# Minibinder mutations at the surface of a C2 domain

Target, a C2 domain-containing protein from Euteleostomi: MAAASVSRPGGAQTTEKSQLILKVVSAKPQSPKLPNRPSRLSSFVEVTADGLSSETKKTGKRSGHLELQWNEDLTLNVTPQSRLDLKLWSCHTLRKELLGSATIDLLDTLRTHHGKMENVQLSLVLQTENKGSVVVGGELNVCLDGMAVDLGTLPNGSAAADSESRLLPHTRTHSQC

Starting binder, 63 residues: SELDLDPDDRFLLKILRERLKDERFIKKIRKNKKEFPLIYISIETGEERTAYFSYPFVISLQQ

The predicted pose of the binder on its target:
């Protein structure tokens, strides 16, 4: 097969996936559903790409009082248009409960970082439901690495015309966050 | 052990055991084989919460 990178008419580029390294760094849950008294949380983060159960990865469980630390890499197969759903779960002896969730739009992130993700640190706002309303449930800190694209070849680039898209010839980095 | 259970866990365990007496509930969870939610009012906080139970755990309560 010719390596001339196949361009698809119609602008939908979903057929070729690449690996993204998502480091789950830490979380500071803040939920009205947490007990008022001090308690240790046992928690993990679950990440799903594009709503696909086959592309769902989880960290190990970590315990903490007010802050949870994983510093754990998850490898995801994605496209530049992928959407990541991240969920912070609290583990109890018999059950788990959702503390909060967040999303990452990879295309938006790539545009903000000029088409490359090299140790891009994000502090995501966790959202949770309380009494039928969505409220802030804390923060989740992650780091994205290992991806680069030519933004000029992606659809829907006109809204980001203020920022320059550049291809970096050195997109293969094994540096960690 | 039951000594490690908080009040909400003990309450939820009681609710689950009562529901497992219903064959329609058992058939539903066996067919789905996924985590299933249970909405409850926390004894500790008084707030509505959703607990997710794994299929293997729920089935283990039938014995």
């Amino acid at each position: 097969m010719a390596a001339a990178s196949v361009s698809r008419p119609g602008g939908a580029q979903t057929t070729e996936k690449s690996q993204l390294i998502l480091k789950v760094v830490s979380a500071k849950p803040q939920s009205p559903k947490l007990p008022n008294r001090p308690s240790r949380l046992s928690s993990f983060v679950e990440v799903t790409a594009d709503g696909l159960s086959s592309e769902t990865k989880k960290t190990g469980k970590r315990s903490g009082h007010l802050e949870l630390q994983w510093n754990e890499d998850l490898t995801l197969n994605v496209t530049p248009q992928s959407r990541l759903d991240l969920k912070l779960w609290s583990c109890h002896t018999l059950r788990k409960e959702l503390l909060g969730s967040a999303t990452i739009d990879l295309l938006d992130t790539l545009r903000t970082h000029h088409g490359k993700m090299e140790n891009v640190q994000l502090s995501l706002v966790l959202q949770t439901e309380n009494k039928g309303s969505v409220v802030v449930g804390g923060e989740l800190n992650v780091c994205l690495d290992g991806m680069a694209v030519d933004l000029g070849t992606l659809p829907n680039g006109s809204a980001a015309a203020d920022s320059e898209s550049r291809l970096l010839p050195h997109t293969r980095t094994h540096s960690q966050c | 052990s039951e000594l490690d259970l908080d009040p909400d866990d003990r309450f939820l365990l009681k609710i689950l055991r009562e529901r497992l007496k219903d064959e329609r509930f058992i058939k539903k969870i066996r067919k789905n084989k996924k985590e299933f939610p249970l909405i409850y009012i926390s004894i500790e906080t008084g707030e509505e919460r959703t607990a997710y139970f794994s299929y293997p755990f729920v089935i283990s309560l039938q014995q």

The site comprised a target loop (H92 to R95), adjoining strand residues (W89, K96 and E97) and a second loop bearing K33 and P35. In the starting model, binder L5, L13, F53 and F57 surrounded target L94, while binder D9, E35 and R49 formed salt bridges with target R95, K96 and E97, respectively. Binder Y52, on strand 2, made a backbone-to-backbone hydrogen bond with target K96.

All structures and effects on binding came from computation, not from experiment. Each design was made from, and compared with, the best one so far (the parent). Mutations always refer to the binder.

## The N-terminal loop and helix 1

D4N+L12G was predicted to impair binding severely, and no reliable complex was obtained. Binder D4 had made no lasting contact, whereas L12, in helix 1, had rested against target R95. Glycine removes that side chain and tends to destabilize helices, making L12G the likelier cause, although it was not tested alone.

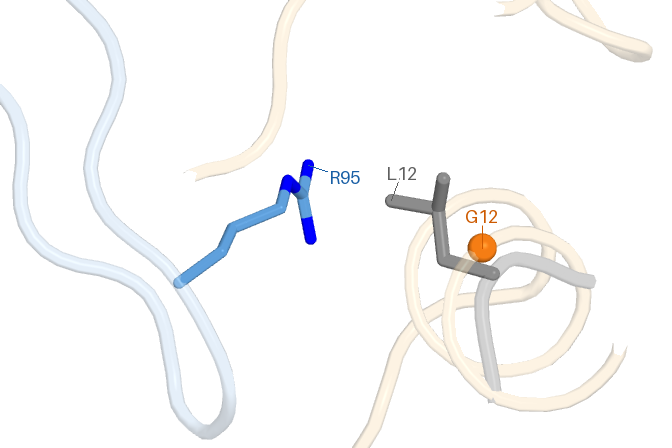
L12G near target R95, overlaid on the parent's pose, with the old side chain gray, the new one orange and target residues blue. Each close-up shows one of several predicted models, with close polar atoms joined by dashes; some don't hold up in repeat predictions, and the text doesn't count them.

D4E+D8E+E48D was predicted to be tolerated, with no clear gain, so the parent stayed. All three mutations conserved negative charge. Binder E8 grazed target R95 as D8 had, and the backbone of D48 gained a hydrogen bond to target K33, while binder D9 lost its packing against target L94.

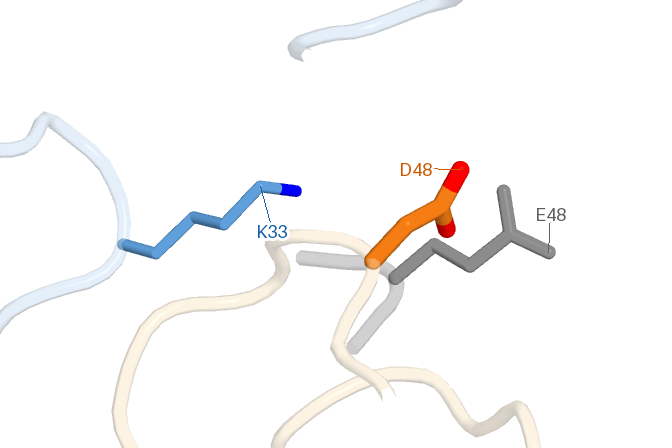
E48D beside target K33.

For D6E+E35D, the predicted effect was positive, and this design became the parent. Binder position 6 gave up marginal contacts with target H92 and R95, and the shorter D35 preserved the salt bridge to target K96. Binder R49 lost its contacts with target K33, and D9 its packing against target L94, so the contacts did not explain the gain.

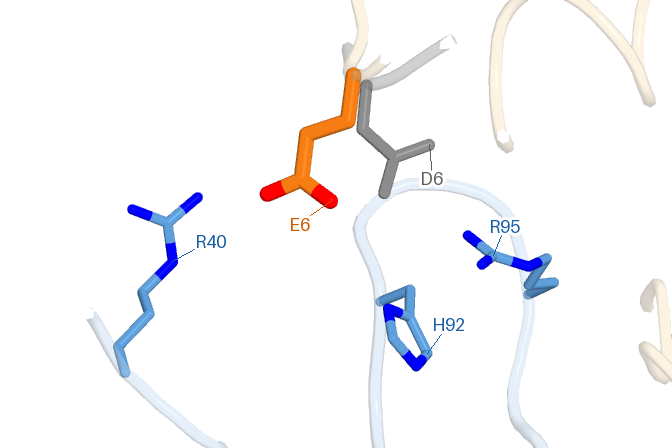
D6E with target R40, H92 and R95.

## The surface around target L94 and R95

F53L+F57L was a poorer predicted binder. On strand 2, binder F53 had covered both target L94 and R95, but leucine reached only R95. In helix 3, L57 still met target L94, and binder D9 regained contact with it. The smaller side chains probably covered this hydrophobic spot less completely than the aromatic rings.

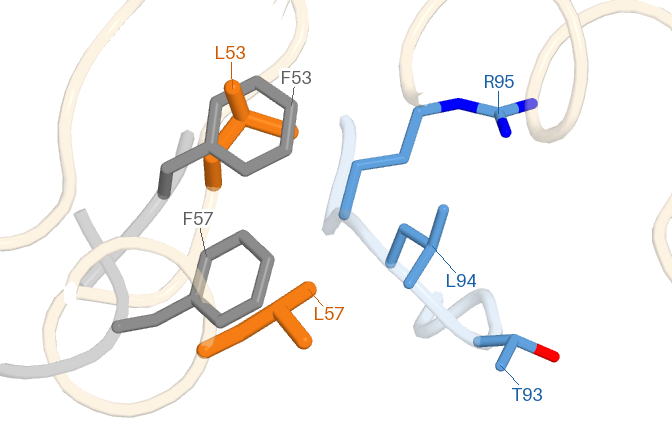
F53L and F57L with target T93, L94 and R95.

D9L+Y40H+A51L was predicted to be highly damaging and yielded no dependable pose. Leucine could not reproduce the salt bridge from binder D9 to target R95, and histidine may have been too short for the hydrogen bond from Y40 to target E97. Enlarging binder A51 may also have crowded target R95. These effects could not be separated.

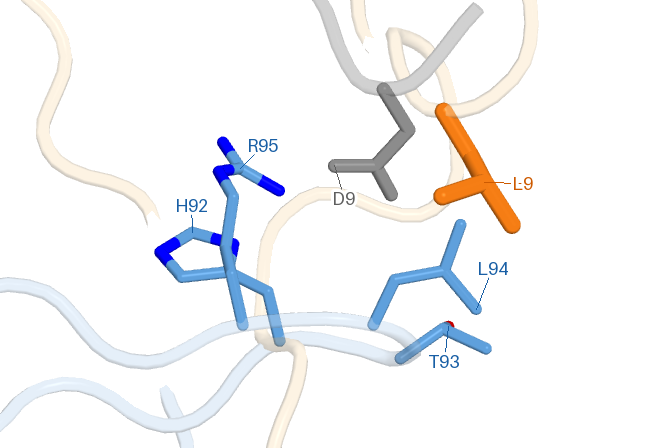
D9L overlaid on the parent's pose, with target H92, T93, L94 and R95.

The predicted effect of L5P+T45V was strongly negative, leaving the binder's placement uncertain. Binder L5 had lain against target T93 and L94, whereas T45 had no persistent contact in this parent. Proline shortens the hydrophobic reach and restricts the backbone, which may have pulled the N-terminal loop off the target.

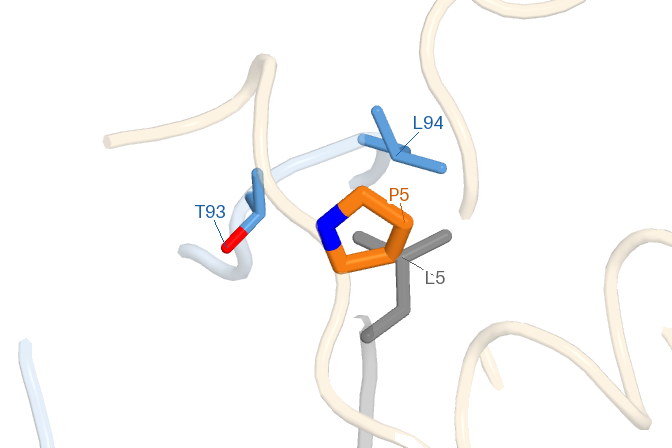
L5P overlaid on the parent's pose, with target T93 and L94.

## Strand 2 and the surrounding scaffold

E23P+K34G+E48T left predicted binding essentially unchanged and was not retained. None of these binder positions, in helix 2, a loop and strand 2, engaged the target consistently before or after mutation. Binder R49 recovered its hydrogen bond and packing with target K33, without evident benefit.

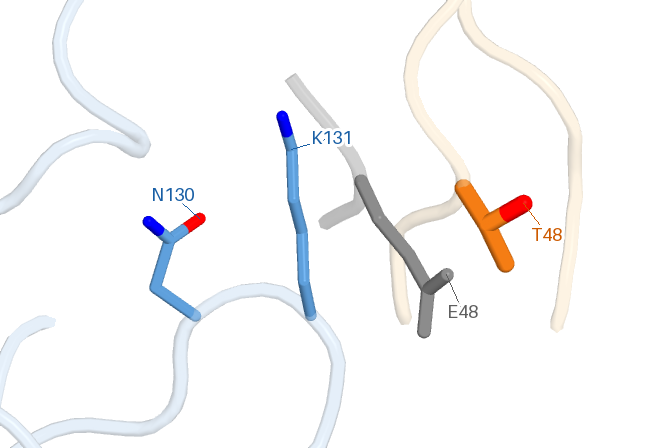
E48T with target N130 and K131.

T45Q+A51K+Y52W was a far poorer predicted binder, for which no trustworthy complex emerged. A51K placed a long, positively charged side chain where alanine had met target R95, inviting both crowding and repulsion. Y52W enlarged the ring that had lain against target W89 and K96. Either could have disturbed strand 2, whereas binder position 45 had been out of contact.

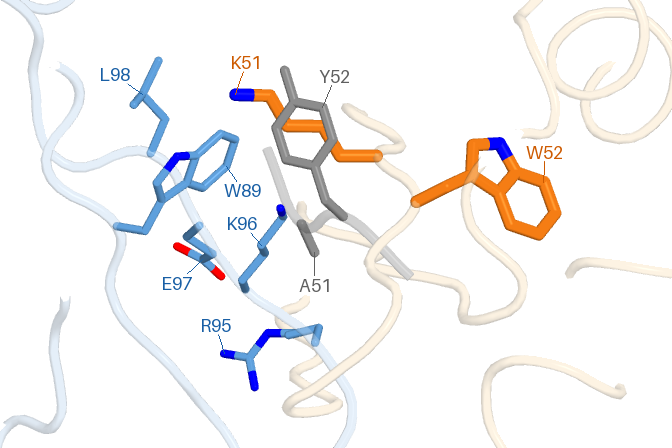
Y52W and A51K overlaid on the parent's pose, with target W89, R95, K96, E97 and L98.

L3E+D22N+P56E was predicted to improve binding and replaced the parent. None of the three residues contacted the target directly, although the backbone of binder E48 gained a hydrogen bond to target K33. The added net negative charge might have suited this lysine- and arginine-rich site, but the cause remained unresolved.

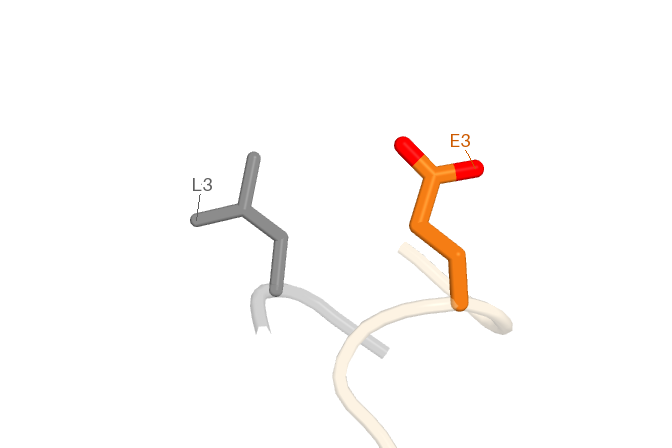
L3E, with the old binder overlaid on the new pose and no target residue close enough to draw.

D4N+K31R+E48I+F53L was predicted to impair binding substantially. Binder positions 4 and 31 stayed clear of the target, and I48 only brushed target K33, without the backbone hydrogen bond. L53 again kept target R95 but lost L94, while binder L5 gained contact with target T93. This second loss with F53L pointed toward a preference for phenylalanine, though the removal of two acidic side chains may have contributed.

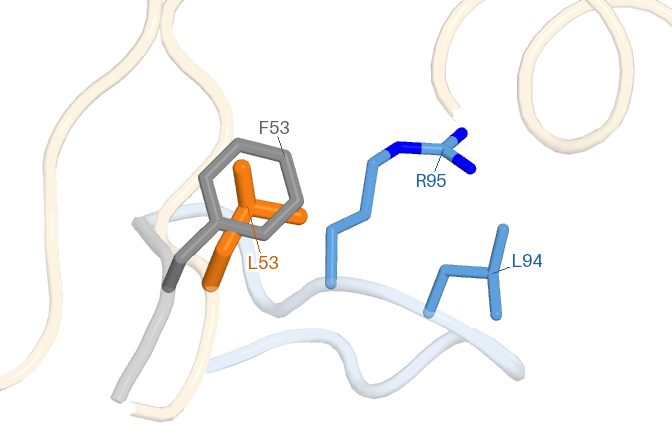
F53L with target L94 and R95.

F36Y+I39P+I43P+Q62A was predicted to be advantageous and was carried forward. The mutated residues, in strand 1, the following loop and helix 3, made no sustained target contacts. Elsewhere, binder L5 gained packing against target T93, and L13 against target L94. An indirect adjustment of the fold was plausible, but no single mutation could be credited.

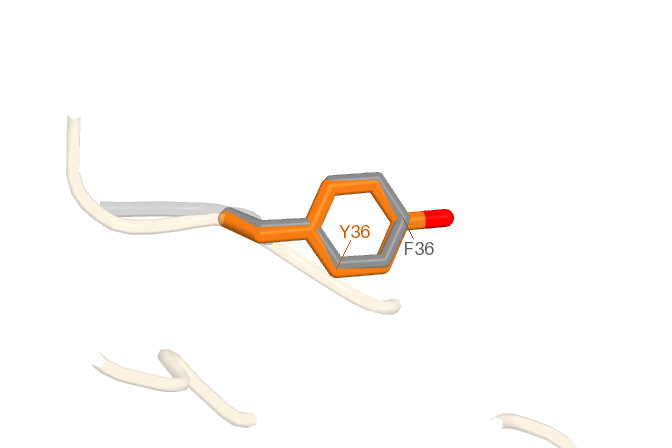
F36Y, with no target residue close enough to draw.

## The face opposite target R95 to E97

For D8E+E48W+F53Q, the predicted effect was sharply negative, and the complex could not be modelled with confidence. D8E had already appeared in a tolerated design. Glutamine replaced the ring covering target L94 and R95 with a polar amide, and tryptophan added bulk beside target K33, so suspicion fell on the two strand 2 mutations.

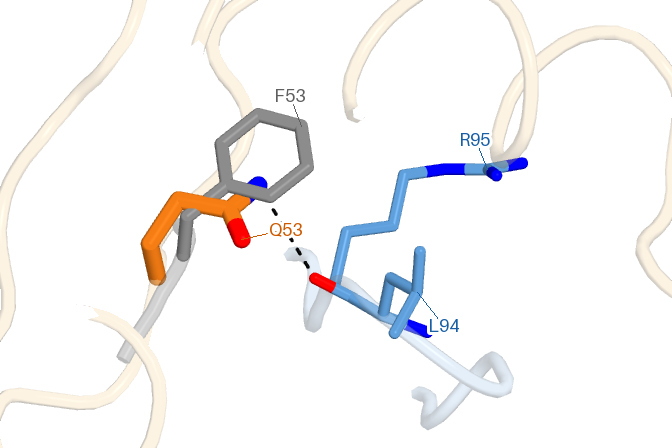
F53Q with target L94 and R95.

T45D+A51G was a better predicted binder and became the parent. Binder T45, which by then lay against target P35, lost that contact as aspartate, and binder E47 no longer met target K33. Where A51 had pressed against target R95, glycine lightly contacted target R95, K96 and E97, and binder D9 regained target L94. Removing the methyl group may have let strand 2 settle better, although the added charge at position 45 could also have helped.

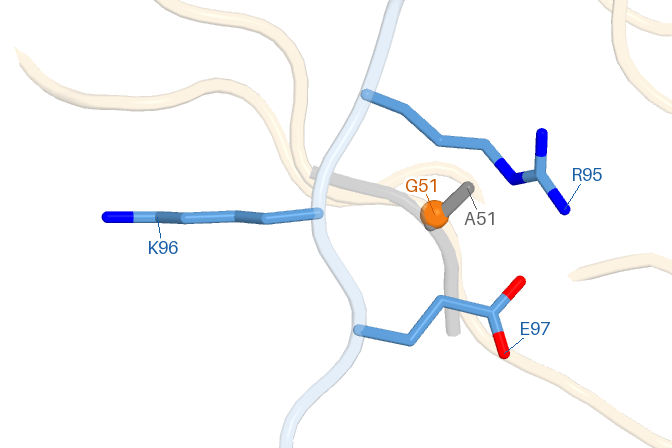
A51G with target R95, K96 and E97.

R19M+K27E+V58I had no appreciable effect on predicted binding, and the parent was kept. These positions, one in each binder helix, lay outside the interface before and after mutation. The design was more acidic without being better, suggesting that net charge alone was not enough.

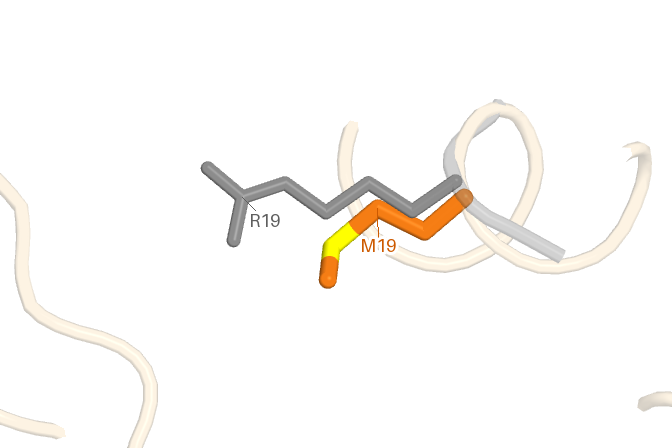
R19M, with no target residue close enough to draw.

L12I+Y40H+Y52W was predicted to be very damaging. Binder I12 still lay against target R95, and W52 kept both the packing with target W89 and K96 and the backbone hydrogen bond. In contrast, H40 lost the hydrogen bonds that tyrosine had made to target R95 and E97, and binder D9 lost contact with target L94. The missing tyrosine hydroxyl was the most apparent explanation, though preserved contacts did not clear the other mutations.

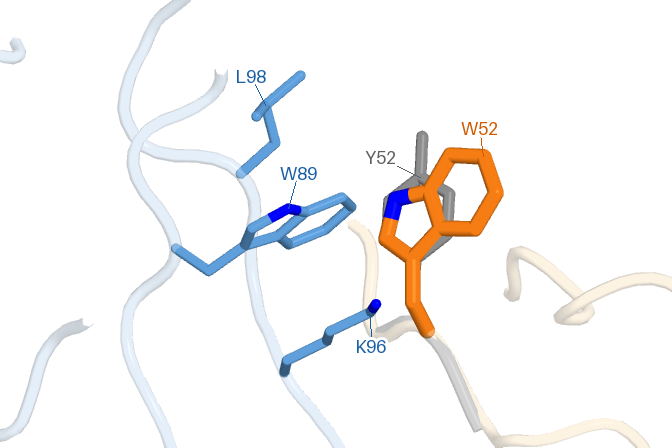
Y52W with target W89, K96 and L98.

## Helix 1 and the flanking loops

D9S+D35E+T50E was predicted to impair binding greatly and gave no credible pose. Serine removed the charge that had paired binder D9 with target R95. T50E put an acid where threonine had skimmed target K96 and E97, risking repulsion from the latter. D35E restored a residue that had bridged to target K96 in the starting design, making it a less likely cause of so large a loss.

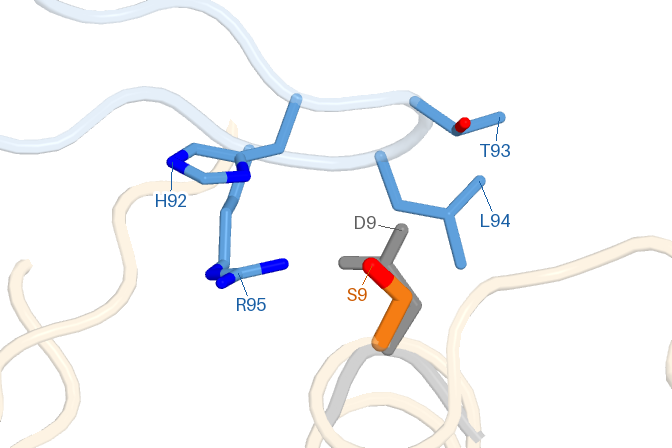
D9S overlaid on the parent's pose, with target H92, T93, L94 and R95.

F11Y+K33G was predicted to be tolerated but offered no advantage and was set aside. Neither binder position 11, in helix 1, nor binder position 33, in a loop, engaged the target with either residue, consistent with the neutral result.

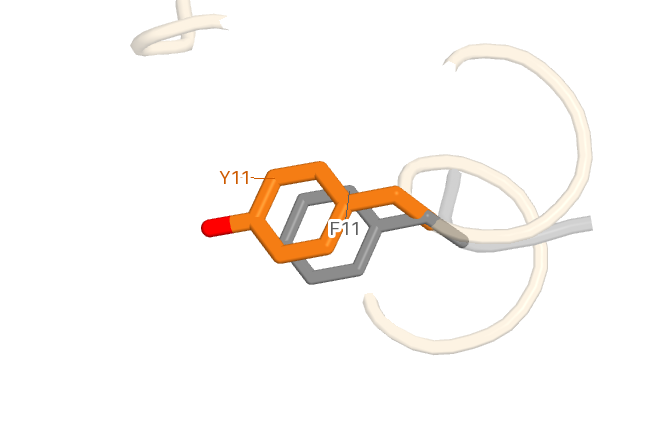
F11Y, with no target residue close enough to draw.

The predicted effect of L5F+L13V+E48Q was negative. Binder F5 lost the contacts that leucine had made with target T93 and L94, and the shorter V13 scarcely reached target L94. Q48 kept the backbone hydrogen bond to target K33. Poorer enclosure of target L94 was therefore the likeliest explanation.

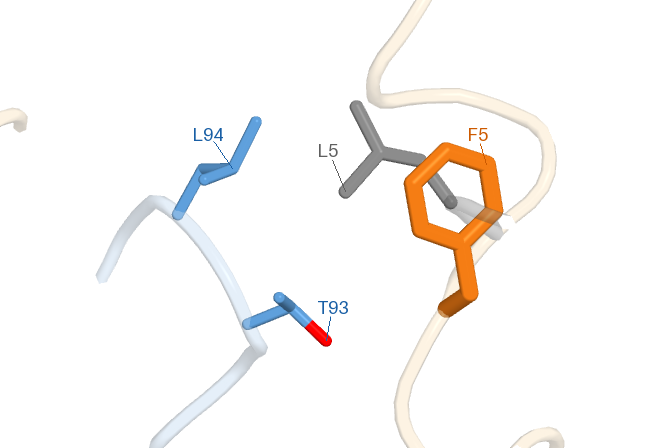
L5F with target T93 and L94.

## The complete interface

The best design was the one obtained with T45D+A51G, which also inherited D6E+E35D, L3E+D22N+P56E and F36Y+I39P+I43P+Q62A. It was a far better predicted binder than the starting design, and its interface was modelled with confidence.

Final binder: SEEDLEPDDRFLLKILRERLKNERFIKKIRKNKKDYPLPYISPEDGEERTGYFSYEFVISLAQ

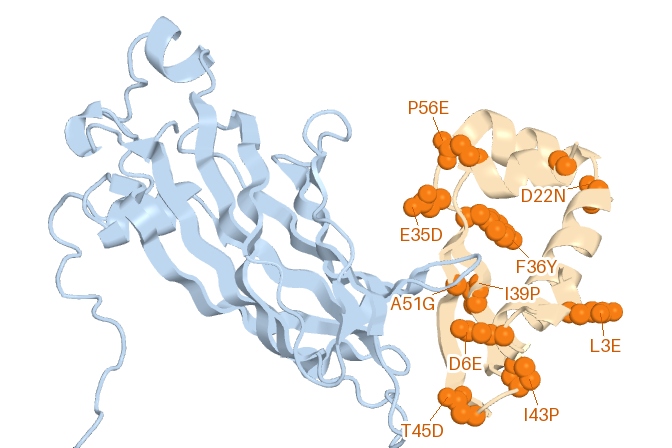
The final complex, with the target pale blue, the binder pale orange and side chains that differ from the start shown as orange spheres.

The predictions favored a hydrophobic enclosure of target L94, with leucine at binder positions 5 and 13 and phenylalanine at 53 and 57. Target R95 was best matched by binder D9 for charge and L12 for packing. Binder Y40 hydrogen-bonded to target R95 and E97, and Y52 combined packing against target W89 and K96 with backbone pairing. Binder D35, E44 and R49 complemented the charges of target K96, R37 and E97, respectively, although the last two were never varied. Binder position 51 appeared to need a very small residue, with glycine in the best design.

Because mutations came in groups, these preferences were inferences. The predictions argued against shrinking or polarizing the side chains around target L94, replacing binder L5 with proline or phenylalanine, removing the side chain at 12, neutralizing D9, exchanging Y40 for histidine, or adding bulk at 51 and possibly 52. They favored keeping these central contacts while varying the surrounding scaffold and loops.